# Mutating a nanobody against a probable Fe(2+)-trafficking protein

The starting design is a nanobody (VHH) that sits across a loop and neighbouring helices of the probable Fe(2+)-trafficking protein from Francisella tularensis subsp. holarctica. All structures are computed, and every statement about binding comes from a prediction of the interface, not a measurement.

Target sequence: MTKVFCKKYHQELDAIPFQPLPGELGKKIHNEISNKAWQAWLAHQTILINEYRLNLIEPKAKEFLKEEMYKFLFEGKEEKPEQFSEI

Starting nanobody: QVQLVESGGGLVQAGGSLRLSCAASGSPESMNTFGWYRQAPGKQRELVAAITHENRVAYADSVKGRFTISRDNAKNTVYLQMNSLKPGDTAVYYCNLFANPQPFTPTYWGQGTQVTVSS

Numbering is sequential along each chain and follows no antibody scheme. Residues belong to the nanobody unless marked as the target's.

Thr33 in CDR1 and Thr52, Arg56 and Ala58 in CDR2 gather around target Phe18, while Leu47 and Ala50 lie against target Pro17. Framework Tyr37 hydrogen-bonds to target Asn35 and Gln39, and Tyr59 and Asp61 bond to the backbone of target Met1. In CDR3, Pro103 meets target Leu21, and Phe104 rests on the target helix carrying Lys62, Leu65 and Lys66. This design is the current lead as the rounds begin.

## Round 1: T52G+R56L+A58S+P101Y

The mutations replace Thr52, Arg56 and Ala58 around target Phe18, along with CDR3 Pro101, which grazes target Pro20 and Pro22. Predicted affinity decreases sharply, and the starting design stays. The model finds no reliable pose. A thinner cradle for target Phe18 is one possible cause, although the bulky new tyrosine may also matter.

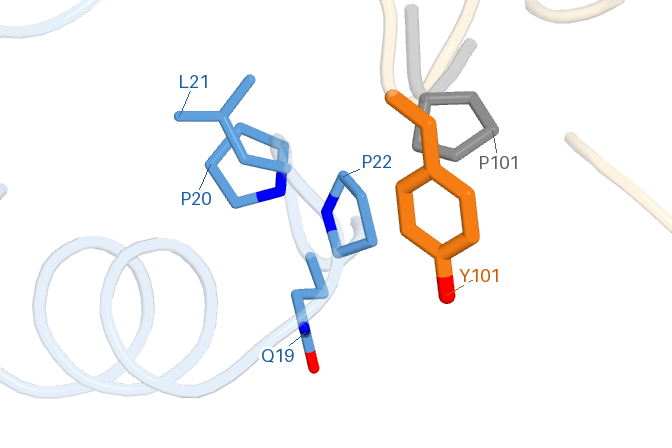
P101Y beside target Pro20 and Pro22, with the old side chain in gray, the new one in orange and target residues in blue. Dashes in these pictures mark polar contacts in a single prediction; a bond that most other predictions lack is treated as absent in the text.

## Round 2: M31D+T33Y+R56T

Met31 in CDR1 has no stable target contact, whereas Thr33 and Arg56 both lean on target Phe18. The variant is less likely to bind, by the model, and is dropped. Tyr33 still meets that ring, but Thr56 hardly reaches it and Asp31 finds no partner. Elsewhere, Thr107 gains contact with target Leu42, and Tyr37 loses its hydrogen bond to target Asn35. That lost bond and the shorter side chain at 56 may explain the decline.

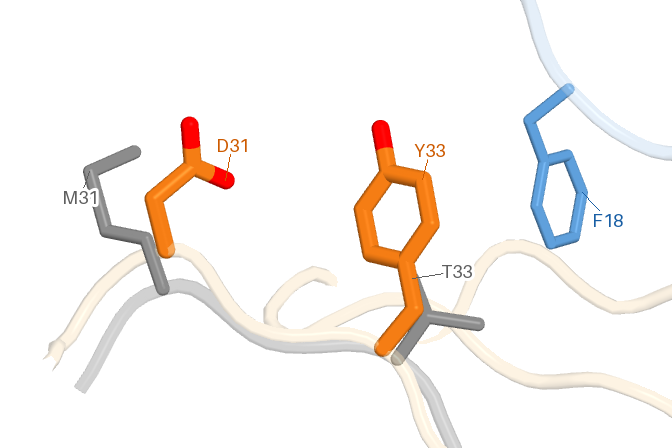
T33Y and M31D, shown with target Phe18.

## Round 3: T33A+R56F+P103D+T105I

Thr33 and Arg56 flank target Phe18, while in CDR3 Pro103 contacts target Leu21 and Thr105 brushes target Gln45. Replacing all four brings a large decrease in predicted affinity, so none of the mutations is kept. With no dependable pose, the contacts cannot show which is responsible.

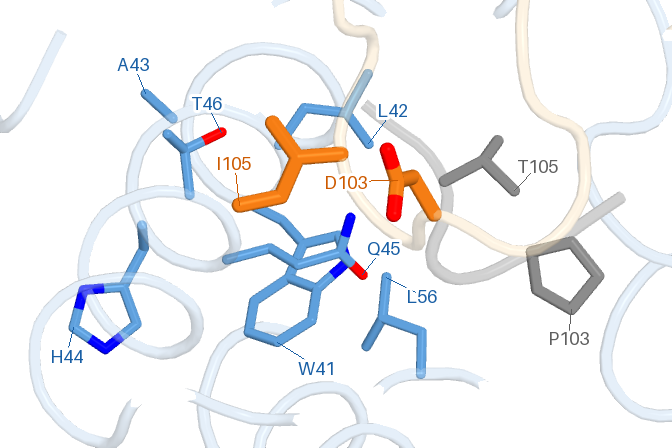
P103D and T105I laid onto the earlier design's pose, near target Leu42, Gln45 and Leu56.

## Round 4: F98Y+P103Y+T105F+T107N

All four sites are in CDR3. Phe98 has no lasting contact, Pro103 lies on target Leu21, and Thr105 and Thr107 just reach target Gln45 and Leu42, respectively. Predicted affinity increases, and the variant becomes the current lead.

The pose shifts. Tyr98 hydrogen-bonds to the backbone of target Pro20 and sits against target Trp38 and Leu42. Tyr103 takes over from Phe104 at target Lys62, Phe105 covers target Gln45, and Asn107 bonds to target Gln39 while touching target Leu42. Broader aromatic contact with the helices and the new hydrogen bonds probably help, but no single mutation can be credited.

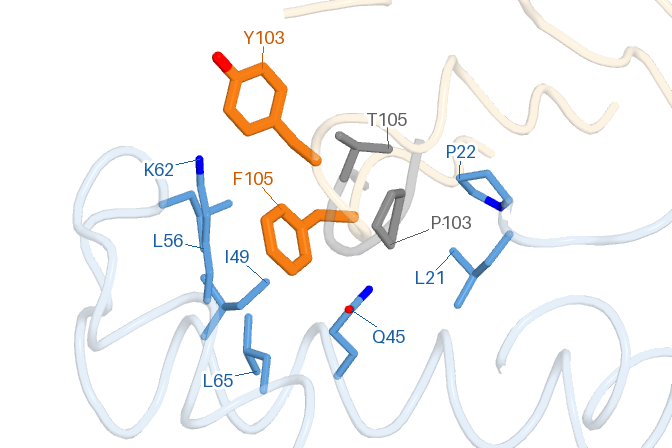
T105F and P103Y with target Leu21, Gln45 and Lys62.

## Round 5: A50Y+V57Y+A58Y

Tyrosines replace three CDR2 residues: Ala50 on target Pro17, Ala58 on target Phe18, and Val57 at the edge of that ring. By the model, this design is far less likely to bind, and the current lead stands. It cannot be placed with confidence, perhaps because large rings do not fit where alanine methyl groups already meet the target loop.

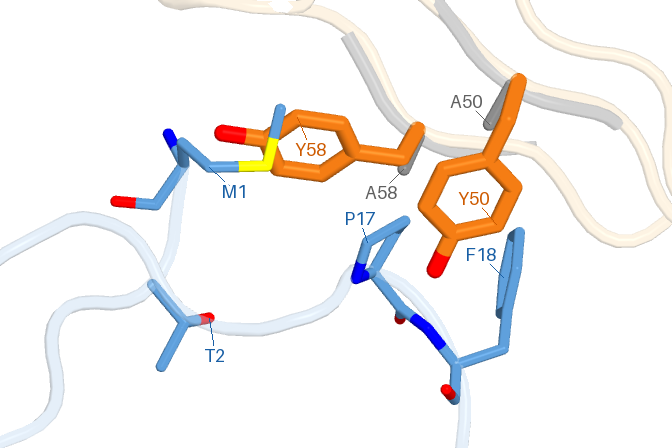
A50Y and A58Y laid onto the earlier design's pose, beside target Pro17 and Phe18.

## Round 6: T33I+T52Y+Y59V

Thr33 and Thr52 press against target Phe18, and in the current lead Tyr59 only skims target Met1. Predicted affinity decreases steeply, and the mutations are discarded. No trustworthy pose emerges. Enlarging two neighbours of target Phe18 together could crowd it.

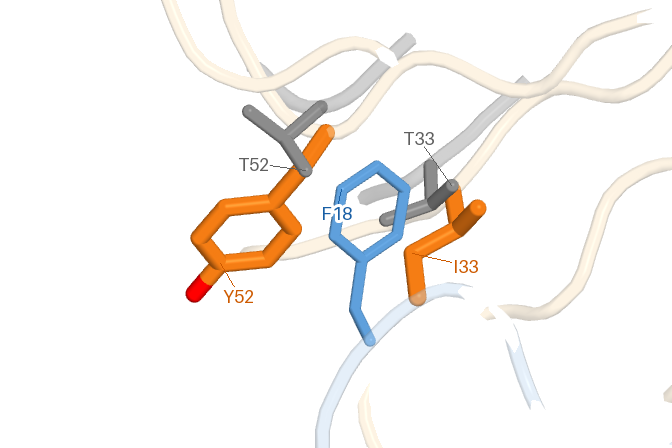
T33I and T52Y with target Phe18.

## Round 7: I51W+T52V+Y98R+F105L

Ile51 is marginal to target Phe18, and Thr52 contacts it directly. Tyr98 engages target Pro20, Trp38 and Leu42, and Phe105 lies on target Gln45. The model makes this variant much less likely to bind, leaving the current lead in place. Its pose is uncertain. Removing two CDR3 rings and putting a charge beside a nonpolar patch may be costly, as may the bulk of Trp51.

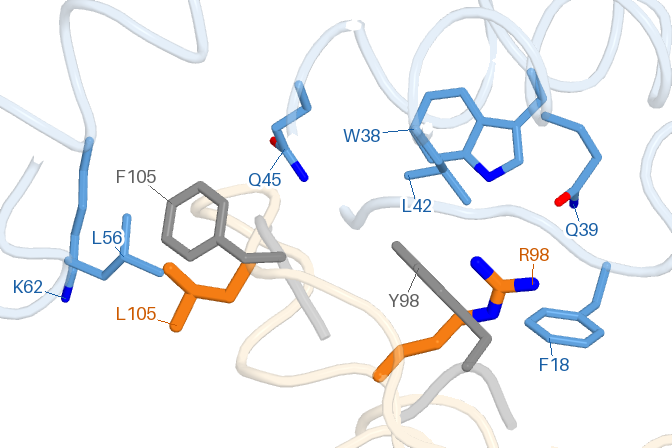
Y98R and F105L with target Trp38, Leu42 and Gln45.

## Round 8: M31D+T52N

Met31 has no consistent partner on the target, and Thr52 borders target Phe18. The variant is more likely to bind, by the model, and both mutations carry forward. Asn52 keeps the contact with that ring, and Asp31 makes no stable contact, so the contacts do not explain the gain.

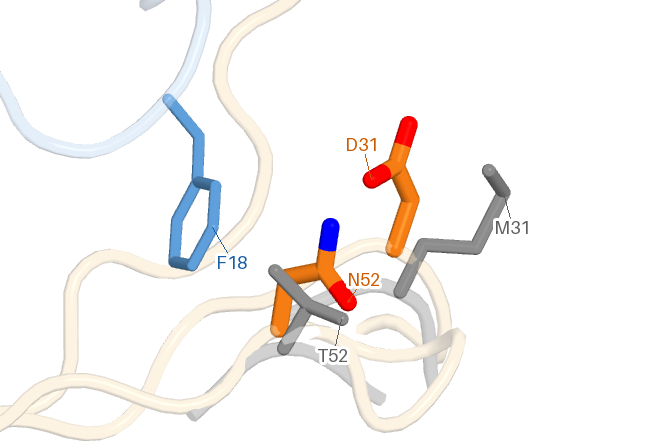
T52N and M31D, shown with target Phe18.

## Round 9: A50E+R56Q+Y59K+Y103R

Ala50 touches target Pro17, Arg56 touches target Phe18, Tyr59 pairs backbone to backbone with target Met1, and Tyr103 rests on target Lys62. A large decrease in predicted affinity follows, and the current lead is retained. The model settles on no pose. Plausibly, Glu50 brings a charge into a tight nonpolar contact, or Arg103 is repelled by target Lys62.

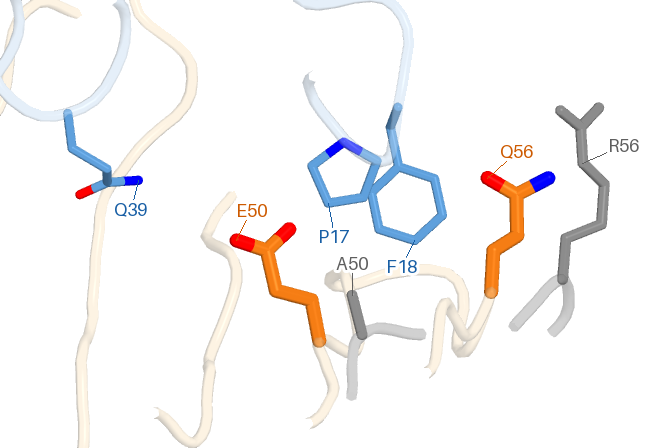
A50E and R56Q with target Pro17, Phe18 and Gln39.

## Round 10: T33I+N52Y+Y98L

Thr33 and Asn52 adjoin target Phe18, while Tyr98 bonds to the backbone of target Pro20 and lies against that residue and target Leu42. Binding is far less likely, by the model, and the variant is set aside. There is no reliable pose. Ile33 and Tyr52 recur from round 6, which fits crowding at target Phe18, although the loss of Tyr98 confounds the comparison.

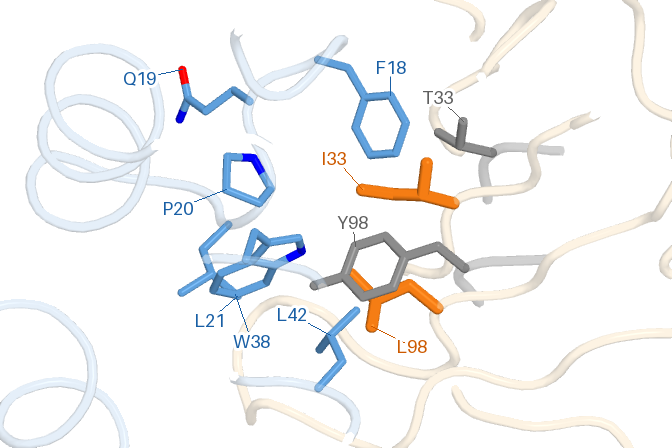
Y98L and T33I with target Phe18, Pro20 and Leu42.

## Round 11: T33Y+F104I

Thr33 sits on target Phe18, and Phe104 by now makes only glancing contact with target Gln45. Predicted affinity decreases, so neither mutation stays. Tyr33 spans target Pro17 and Phe18, Ile104 reaches target Leu56 and Lys62, and Tyr98 and Phe105 add contacts with target Trp38 and Leu42, respectively. However, Tyr37 loses its bond to target Gln39. Both Tyr33 variants lose a Tyr37 hydrogen bond, suggesting that a large ring at 33 disturbs how the framework sits.

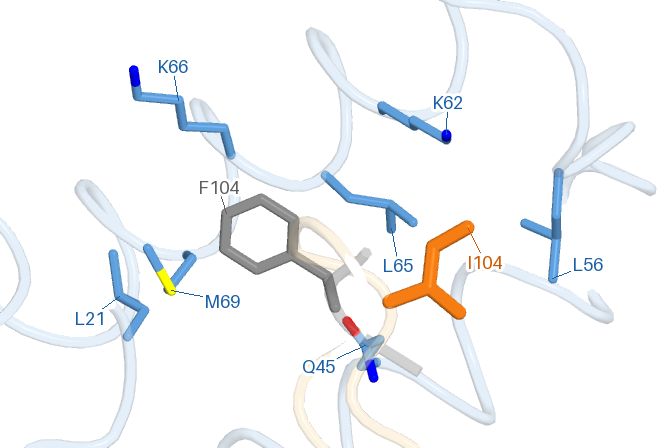
F104I with target Gln45, Leu56 and Lys62.

## Round 12: Y98F+N107H

Tyr98 hydrogen-bonds to the backbone of target Pro20, Asn107 bonds to target Gln39, and both touch target Leu42. Predicted affinity decreases greatly, and the current lead holds. Phe98 lies against target Trp38 and Leu42, and His107 stays on the latter, but both hydrogen bonds are gone. Losing them without any new polar contact is a likely cause, though their shares cannot be separated.

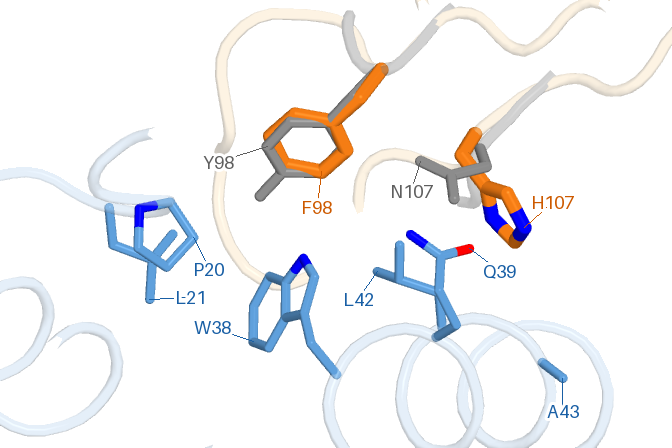
Y98F and N107H with target Pro20, Trp38, Gln39 and Leu42.

## Round 13: Y59R+Y98S

Tyr59 shares a backbone hydrogen bond with target Met1, and Tyr98 bridges target Pro20 and Leu42. The resulting design is less likely to bind, by the model, and is not kept. Arg59 only grazes target Met1, and Ser98 has no stable contact. Ala58 gains target Pro17 and Phe105 gains target Trp38 and Leu42, but this apparently does not make up for the losses.

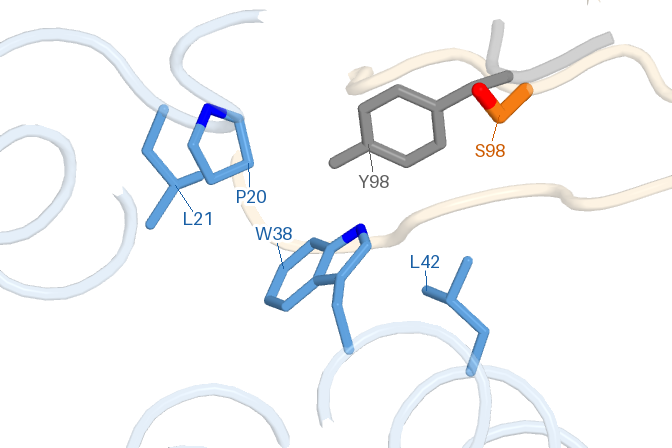
Y98S with target Pro20, Trp38 and Leu42.

## Round 14: V57I+Y103H+F104V

Val57 and Phe104 lightly touch target Phe18 and Gln45, respectively, and Tyr103 leans on target Lys62. The set decreases predicted affinity, and the current lead remains. Ile57 is still peripheral, Val104 settles on target Gln45, and Tyr98 adds target Trp38, but His103 has no lasting partner. The smaller ring at 103 may cover the lysine's long side chain less well.

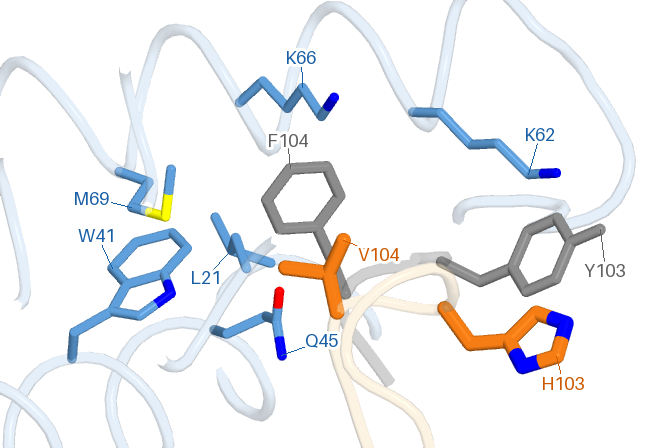
F104V and Y103H with target Gln45, Lys62 and Lys66.

## Round 15: P101D+Q102D+F104L

In CDR3, Pro101 skims target Pro20 and Leu21, Gln102 rests on target Pro22, and Phe104 just reaches target Gln45. Predicted affinity increases, making this variant the current lead.

Asp101 forms a salt bridge with target Lys62, Asp102 lies against the same lysine, and Leu104 meets target Leu56. Ala58 gains contact with target Phe18, and Tyr98 with target Trp38. Asn96 replaces Asn107 as a hydrogen-bond partner of target Gln39, and Tyr98 gives up its bond to target Pro20. The charge pairing and new contacts probably outweigh these losses, so neither bond from round 12 appears indispensable.

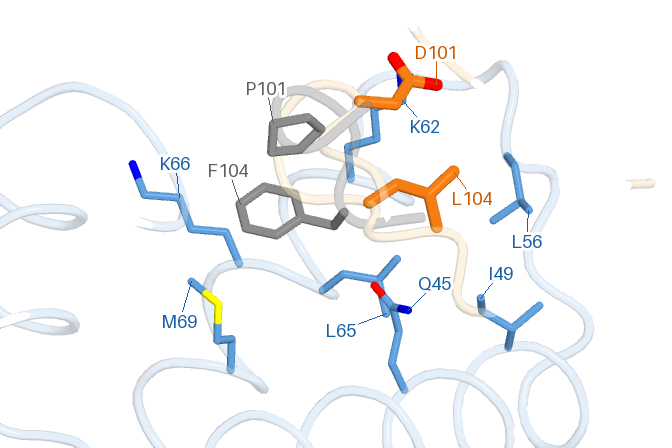
F104L and P101D with target Gln45, Leu56 and Lys62.

## Round 16: N100D+D101N+D102S+F105G

Asn100 brushes the target loop from Pro20 to Pro22, and Asp101 and Asp102 engage target Lys62. Phe105 contacts target Leu21, Trp38 and Leu42 and bonds through its backbone to target Gln45. By the model, the variant is much less likely to bind, and it is dropped.

Asp100 has no stable contact, Asn101 and Ser102 merely graze the target loop, and Gly105 keeps only the backbone bond. Tyr98 leaves target Trp38, and the bond to target Gln39 passes back from Asn96 to Asn107. The combined loss of the salt bridge and the Phe105 ring is the likeliest explanation.

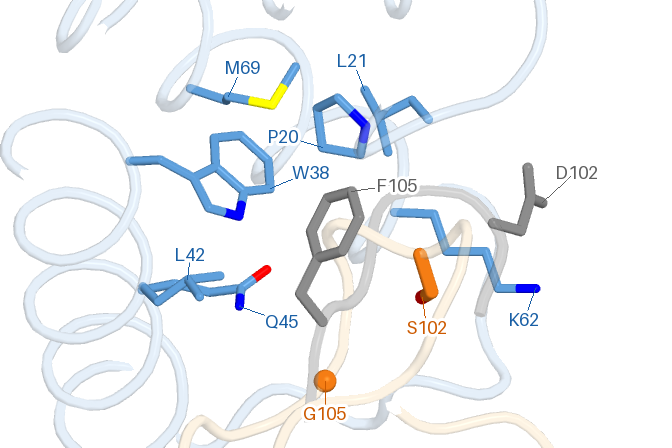
F105G and D102S with target Leu21, Trp38, Leu42 and Lys62.

## The final design: M31D+T52N+F98Y+P101D+Q102D+P103Y+F104L+T105F+T107N

The best design is the round 15 variant, which also carries the mutations of rounds 4 and 8. Its predicted affinity is far higher than that of the starting design, and its interface is modelled with confidence.

Final nanobody: QVQLVESGGGLVQAGGSLRLSCAASGSPESDNTFGWYRQAPGKQRELVAAINHENRVAYADSVKGRFTISRDNAKNTVYLQMNSLKPGDTAVYYCNLYANDDYLFPNYWGQGTQVTVSS

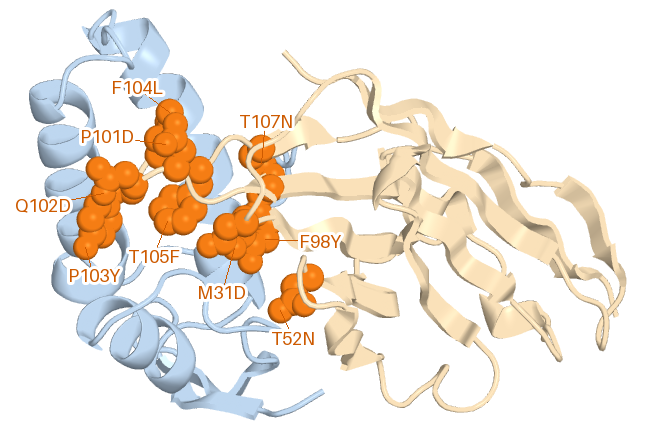
The whole final complex, with the target in pale blue, the nanobody in pale orange and side chains that differ from the start as orange spheres.

## What the target wants from a binder

Around target Pro17 and Phe18, the predictions favor compact side chains (Thr33, Ala50, Asn52 and Ala58) beside the long Arg56. Every variant with an aromatic residue at one of these positions, or any replacement of Thr33 or Arg56, has lower predicted affinity, although each also carries other mutations.

Unmutated residues supply further anchors. Tyr37 hydrogen-bonds to target Asn35 and Gln39, Gln44 bonds to target Lys36, and Arg45 forms a salt bridge with target Glu86. Leu47, Tyr59 and Asp61 hold target Met1.

In CDR3, the predictions favor aromatic rings at 98 and 105 over target Trp38 and Leu42, and tyrosine at 103, which ends up against target Leu21, Lys66 and Met69. They also favor leucine at 104 by target Leu56, acidic residues at 101 and 102 by target Lys62, and an asparagine at 96 or 107 bonded to target Gln39. As inferences from grouped mutations, they argue against crowding target Phe18, placing charges on nonpolar contacts, removing the rings at 98, 103 and 105, and giving up polar bonds without replacement.